Engineer: The target is an ArsR-type helix-turn-helix domain protein from Loktanella: MIMDENALAAAATVLHEMGGTVRLSVLCALRGGPRTVSQLQGAVDVPQALVSNHLRRLRAAGLVRSDRSPDDARIIFYSIADDRIHRVLDALSL

The starting design is a 64-residue minibinder: SEEEDVLTYLAVLIIRGGIEPSEEEAKELLKEALEKAEKEPTKESRKETVKKTFEAFVKEAEEQ

The two are predicted to dock like this:
Amino acid sequence: MIMDENALAAAATVLHEMGGTVRLSVLCALRGGPRTVSQLQGAVDVPQALVSNHLRRLRAAGLVRSDRSPDDARIIFYSIADDRIHRVLDALSL
Amino acid sequence: SEEEDVLTYLAVLIIRGGIEPSEEEAKELLKEALEKAEKEPTKESRKETVKKTFEAFVKEAEEQ
């Protein structure tokens, strides 16, 4: 096989994950900077459990990263981890 | 890169089309779009080819 199957699979994951309305809204909210689950819940108007589940999926796919607050390790901030997300959102004028 | 352009445009088409392809469907769509776009000499013809590939994918999905 002459194609890099891992690179193809990773790019396909981007397409799959961005097709979800709630996940797209979460990614849009993260463009303004790192956010906690609580802050994202306020921005996307869905139950916290759904926000947490979507963040877990996005993190597993490598699209989002999580970091603990240096001031309080109980607080987790999420941020966009893949530049392709920014390219897509820009192309949509979001 | 040309691959990033194809990915970006497919993502735009998917989102605007309001469809949610499975991971396997997305892989097949991306693979076909990349293979066909590679044969096109200009950015415009590559975008048109990607759009036609996406439209064929949607049509087949509707037939299921």

Where do they meet?

Analyst: Two binder helices and their connecting loop cover a largely hydrophobic site. The first helix reaches target Leu15, Val88 and Leu92, while the second lies along target Leu8 to His16. All structures and outcomes here are computed, not measured. Each mutation is made in the best design so far and kept only if predicted binding improves.

Engineer: Binder Glu23 hydrogen-bonds to target Thr13 and rests against His16. Does p.Glu23Asn leave predicted binding better or worse?

Analyst: Far worse. The mutant has no reliable placement on the target. Asparagine is shorter and uncharged, so it probably cannot reproduce those contacts.

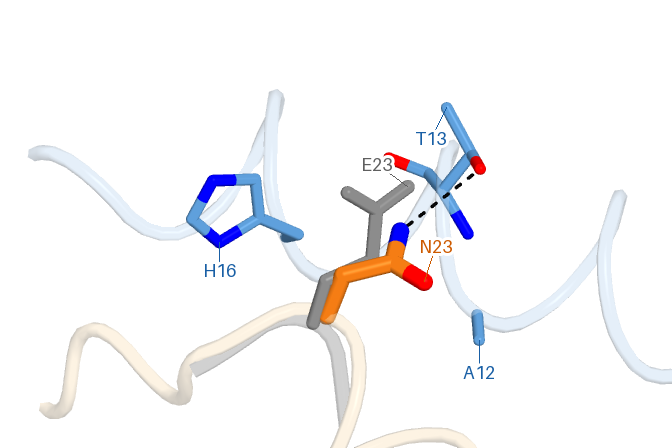
Close-up of p.Glu23Asn with target Ala12, Thr13 and His16; the old side chain is gray, the new one orange and target residues blue. In every panel, a dashed line is a polar contact in that particular model; the text counts only contacts that most of the models share.

Engineer: Binder Leu34 only grazes target Leu8. Is p.Leu34Phe worth synthesizing for tighter binding?

Analyst: Probably not; predicted binding is about unchanged. The ring meets target Met3 and Leu8, but these peripheral contacts seem to add little.

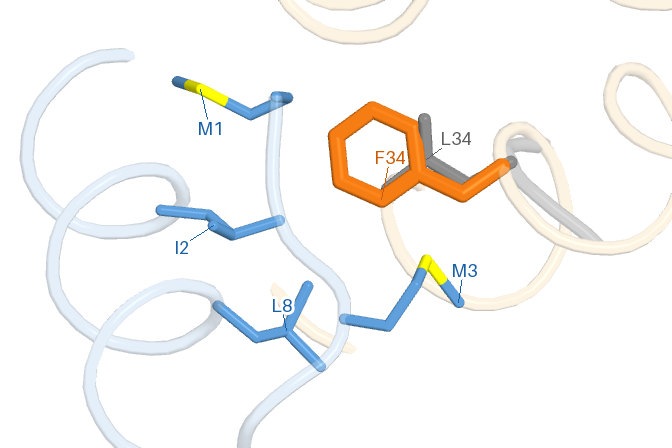
p.Leu34Phe with target Met1, Ile2, Met3 and Leu8.

Engineer: Binder Leu30 sits against target Leu8, Ala11 and Leu15. Does p.Leu30Val reduce predicted affinity?

Analyst: Yes, it seems to. Valine keeps target Leu8 and Leu15 but misses Ala11, and binder Leu7 loses target Leu15. The shorter side chain probably underfills this hydrophobic patch.

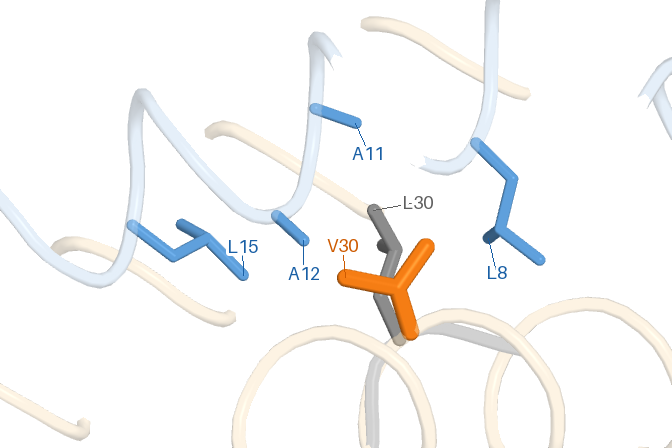
p.Leu30Val with target Leu8, Ala11, Ala12 and Leu15.

Engineer: Does p.Leu30Trp, replacing that same leucine, hurt binding?

Analyst: Yes, badly in the prediction, which yields no trustworthy complex. Tryptophan is probably too bulky for a space that leucine fits.

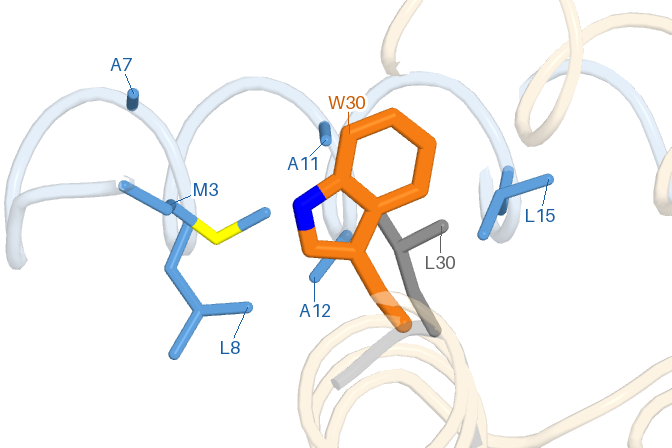
p.Leu30Trp with target Leu8, Ala11, Ala12 and Leu15.

Engineer: Binder Ala11 touches target Val88. Is predicted binding up, down or flat after p.Ala11Leu?

Analyst: Sharply down, with the binder's position left uncertain. The helix likely approaches the target too closely here to admit much more than a methyl group.

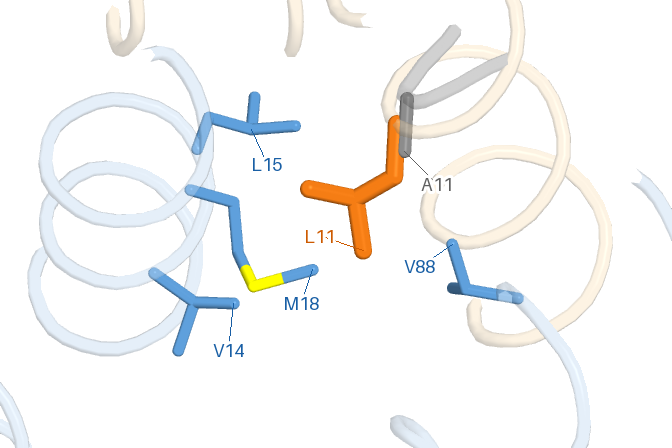
p.Ala11Leu with target Val14, Leu15, Met18 and Val88.

Engineer: Binder Val12 contacts target Ala91 and Leu92. What is the outcome of p.Val12Leu?

Analyst: A large reduction in predicted binding. Leucine retains target Leu92 but loses Ala91. Valine branches at the beta carbon, beside the backbone, and that compact shape may fit better.

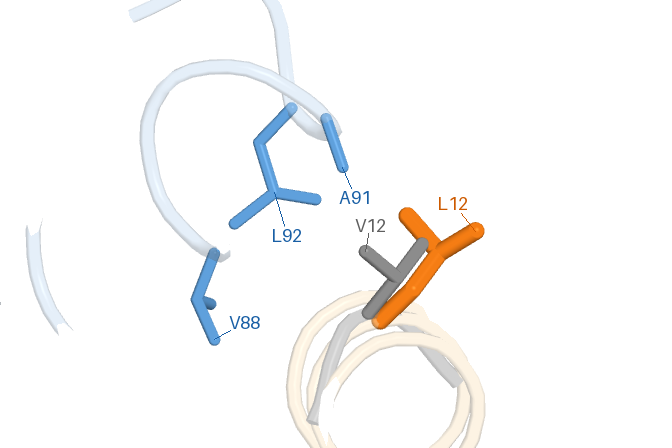
p.Val12Leu with target Val88, Ala91 and Leu92.

Engineer: Binder Arg16 lies against target Leu92. Does the p.Arg16Trp mutant bind better or worse?

Analyst: Worse, by prediction. Tryptophan still touches target Leu92, so the contacts don't explain the drop.

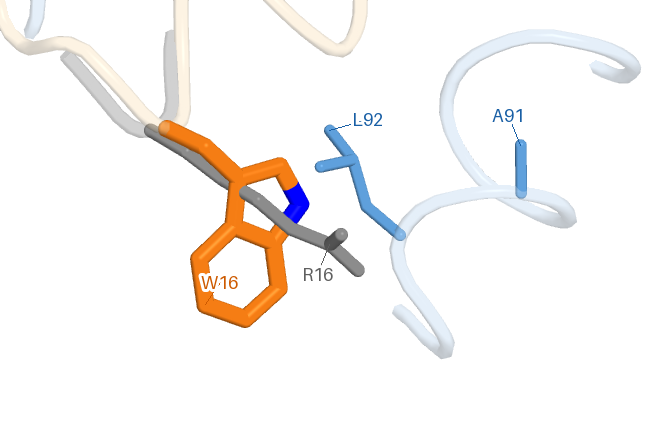
p.Arg16Trp with target Ala91 and Leu92.

Engineer: Returning to binder Leu30, against target Leu8, Ala11 and Leu15, is p.Leu30Pro worth making?

Analyst: No, it is expected to bind far worse, and no dependable arrangement emerges. Proline lacks a backbone amide hydrogen, so it probably distorts the second helix while also giving up leucine's reach.

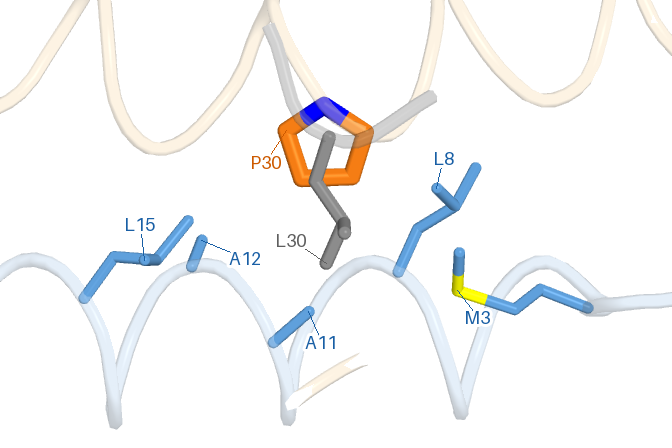
p.Leu30Pro with target Leu8, Ala11, Ala12 and Leu15.

Engineer: Binder Thr8 leans on target Val88. Does p.Thr8Asn lower affinity?

Analyst: Yes, predicted affinity falls steeply, and the docking becomes uncertain. Threonine offers a methyl group to that valine, whereas asparagine's polar amide is probably a poor partner.

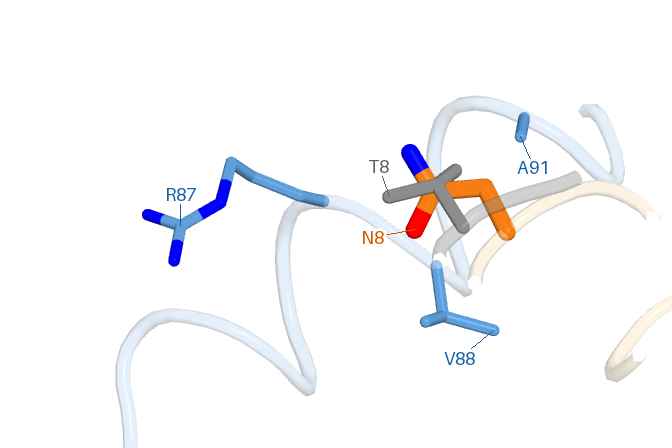
p.Thr8Asn with target Arg87, Val88 and Ala91.

Engineer: Binder Ile15 nestles among target Met18, Leu24 and Leu92. Does p.Ile15Tyr harm binding?

Analyst: Yes, severely in the prediction, with no convincing fit. This hydrophobic pocket probably cannot accommodate a long, rigid ring tipped with a hydroxyl.

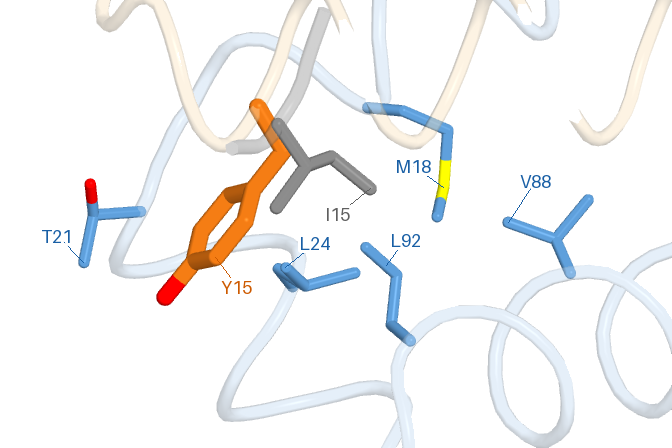
p.Ile15Tyr with target Met18, Leu24 and Leu92.

Engineer: Binder Ser22, in the loop, just brushes target His16. Up, down or flat for p.Ser22Asn?

Analyst: Predicted binding goes down. The faint contact is unchanged and offers no explanation. Serine often caps the start of a helix, so the cost may lie within the binder.

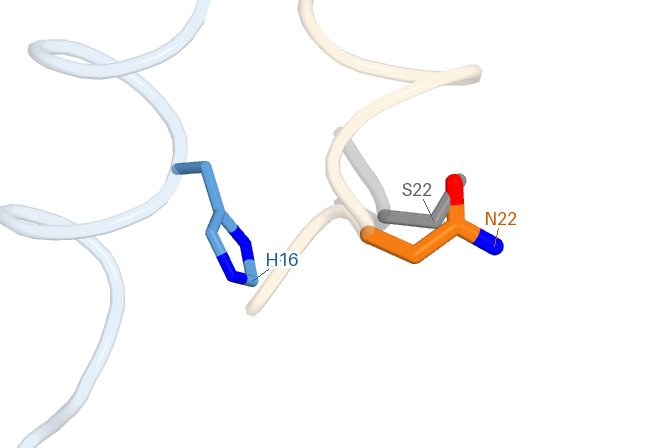
p.Ser22Asn with target His16.

Engineer: Back at binder Arg16, beside target Leu92, what does p.Arg16Leu do?

Analyst: It reduces predicted binding, although leucine also keeps that contact. Both hydrophobic replacements fare worse, so perhaps this spot suits a flexible chain whose charged tip can reach water.

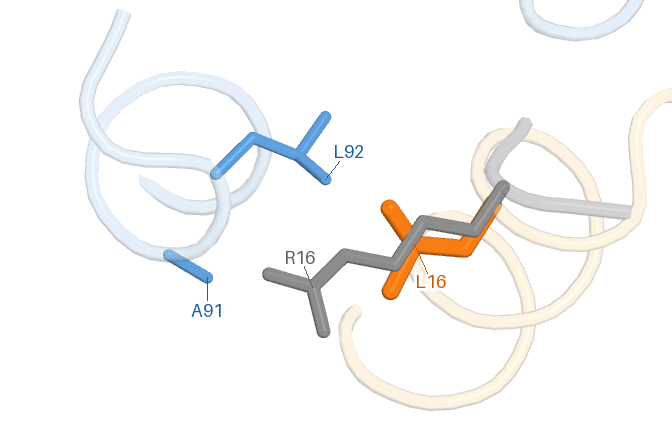
p.Arg16Leu with target Ala91 and Leu92.

Engineer: Binder Leu7 touches target Ala11, Leu15 and Arg84. Is p.Leu7Phe better or worse than the best design so far?

Analyst: Better in predicted binding, so it is carried forward. Phenylalanine keeps those partners and adds target Val14, although binder Leu10 loses target Leu15. The ring probably fills this hydrophobic space more completely.

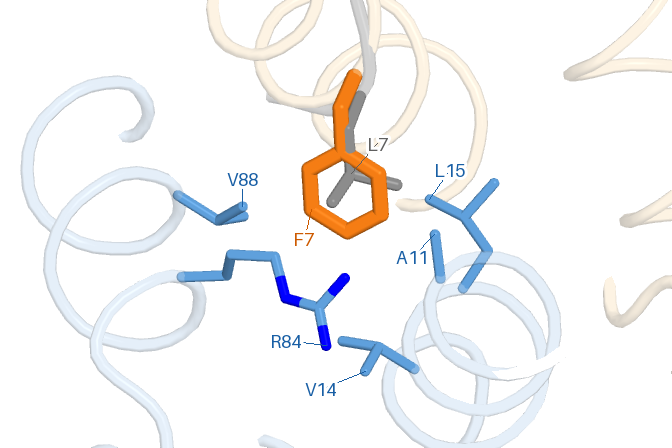
p.Leu7Phe with target Ala11, Val14, Leu15 and Arg84.

Engineer: Binder Ile19, in the loop, hardly reaches target Gly19. Is p.Ile19Leu worth synthesizing?

Analyst: Probably not; modelled binding looks level. Leucine also makes only faint contact, and binder Glu20 loses its contact with target Gly19. Exchanging similar side chains so far out likely matters little.

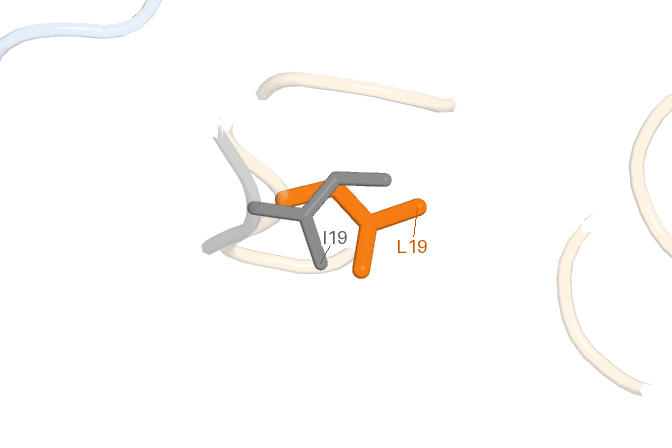
p.Ile19Leu, with no target residue near enough to be drawn.

Engineer: Binder Phe7 now contacts target Ala11, Val14, Leu15 and Arg84. Does p.Phe7Asn reduce affinity?

Analyst: Yes, predicted affinity drops greatly, and the complex is no longer well defined. A small polar amide probably leaves empty the space that leucine fills and phenylalanine fills better.

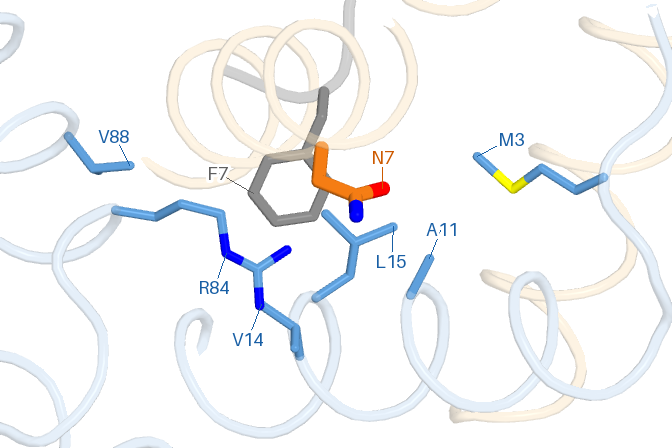
p.Phe7Asn with target Ala11, Val14, Leu15 and Arg84.

Engineer: In the best design so far, binder Ala26 touches target Ala12. Does p.Ala26Ile hurt binding?

Analyst: No, predicted binding is essentially unchanged. Isoleucine adds target Leu15 and His16, and binder Arg16 gains a hydrogen bond to the backbone of target Ala91. However, binder Ile14, Ile15 and Glu20 lose target Leu15, Met18 and Gly19, respectively. The gains and losses may cancel.

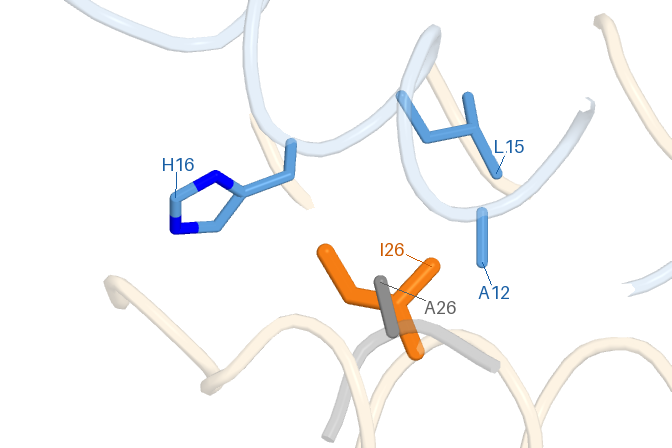
p.Ala26Ile with target Ala12, Leu15 and His16.

Engineer: Binder Val12 still rests on target Ala91 and Leu92. Up, down or flat after p.Val12Thr?

Analyst: Predicted binding is up, and this mutant becomes the best design so far. Threonine keeps both contacts, probably because it shares the beta-branched shape that leucine lacks. The contacts alone don't explain why it beats valine.

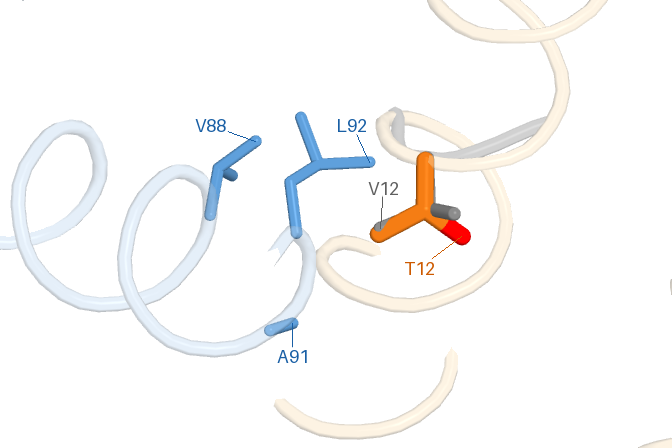
p.Val12Thr with target Val88, Ala91 and Leu92.

Engineer: Binder Lys27 forms a salt bridge with target Glu5 and lies across Leu8 and Ala12. What comes of p.Lys27Glu?

Analyst: No meaningful shift in predicted binding. The bridge disappears, but glutamate keeps target Leu8 and Ala12 and adds Ala9. Packing by the side chain's carbon stem may matter more than its charge.

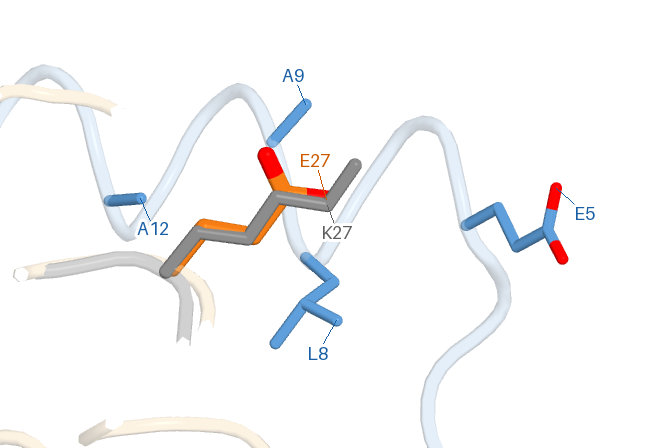
p.Lys27Glu with target Glu5, Leu8, Ala9 and Ala12.

Engineer: Binder Thr8 still touches target Val88. Does the p.Thr8Glu mutant hold the target more or less tightly than the best design so far?

Analyst: Less tightly, as modelled. Glutamate forms a salt bridge with target Arg87 but gives up Val88. Together with the asparagine mutant, this suggests that threonine's close packing matters more than an added polar interaction.

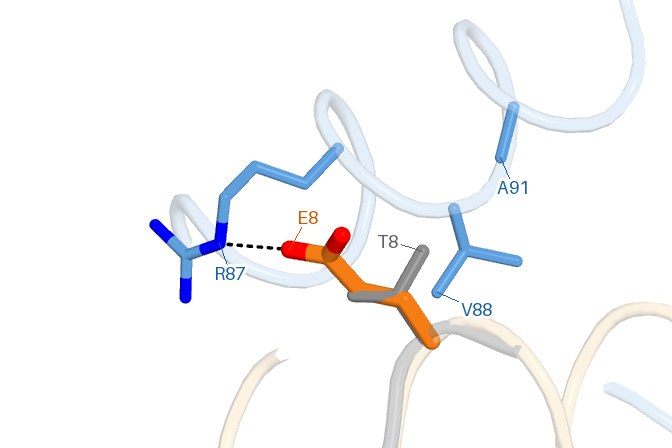
p.Thr8Glu with target Arg87, Val88 and Ala91.

Engineer: Which design is best overall?

Analyst: The one carrying p.Leu7Phe and p.Val12Thr: SEEEDVFTYLATLIIRGGIEPSEEEAKELLKEALEKAEKEPTKESRKETVKKTFEAFVKEAEEQ

It is predicted to bind far better than the start, with a confidently modelled interface. Binder Glu3, Leu34 and Glu38 also contact the target's N-terminus, while the initial salt bridge between binder Glu4 and target Arg87 is absent.

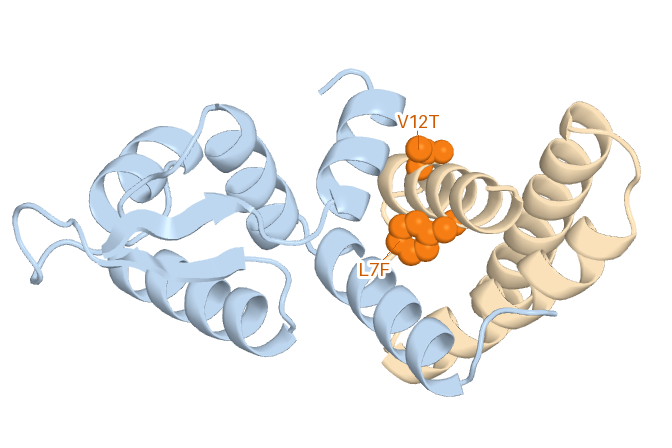
The whole final complex, with the target pale blue, the binder pale orange and the side chains that differ from the start as orange spheres.

Engineer: What does this target want from a binder?

Analyst: The predictions favor hydrophobic packing with closely matched sizes. On the binder's first helix, that means phenylalanine at 7 against target Val14 and Leu15, threonine at 8 and a small alanine at 11 against target Val88, and isoleucine at 15 in the pocket of target Met18, Leu24 and Leu92. Binder position 12 favors a compact, beta-branched residue, preferably threonine.

On the second helix, they favor leucine at 30 and glutamate at 23, the latter reaching target Thr13 and His16. Binder Arg16 and Ser22 are best retained, while 19, 26, 27 and 34 tolerate the changes tried.

They argue against extra bulk at binder positions 11, 12, 15 and 30, valine or proline at 30, asparagine at 7, 8 or 23, and hydrophobic replacements at 16. They also discourage trading the packing on target Val88 for a salt bridge.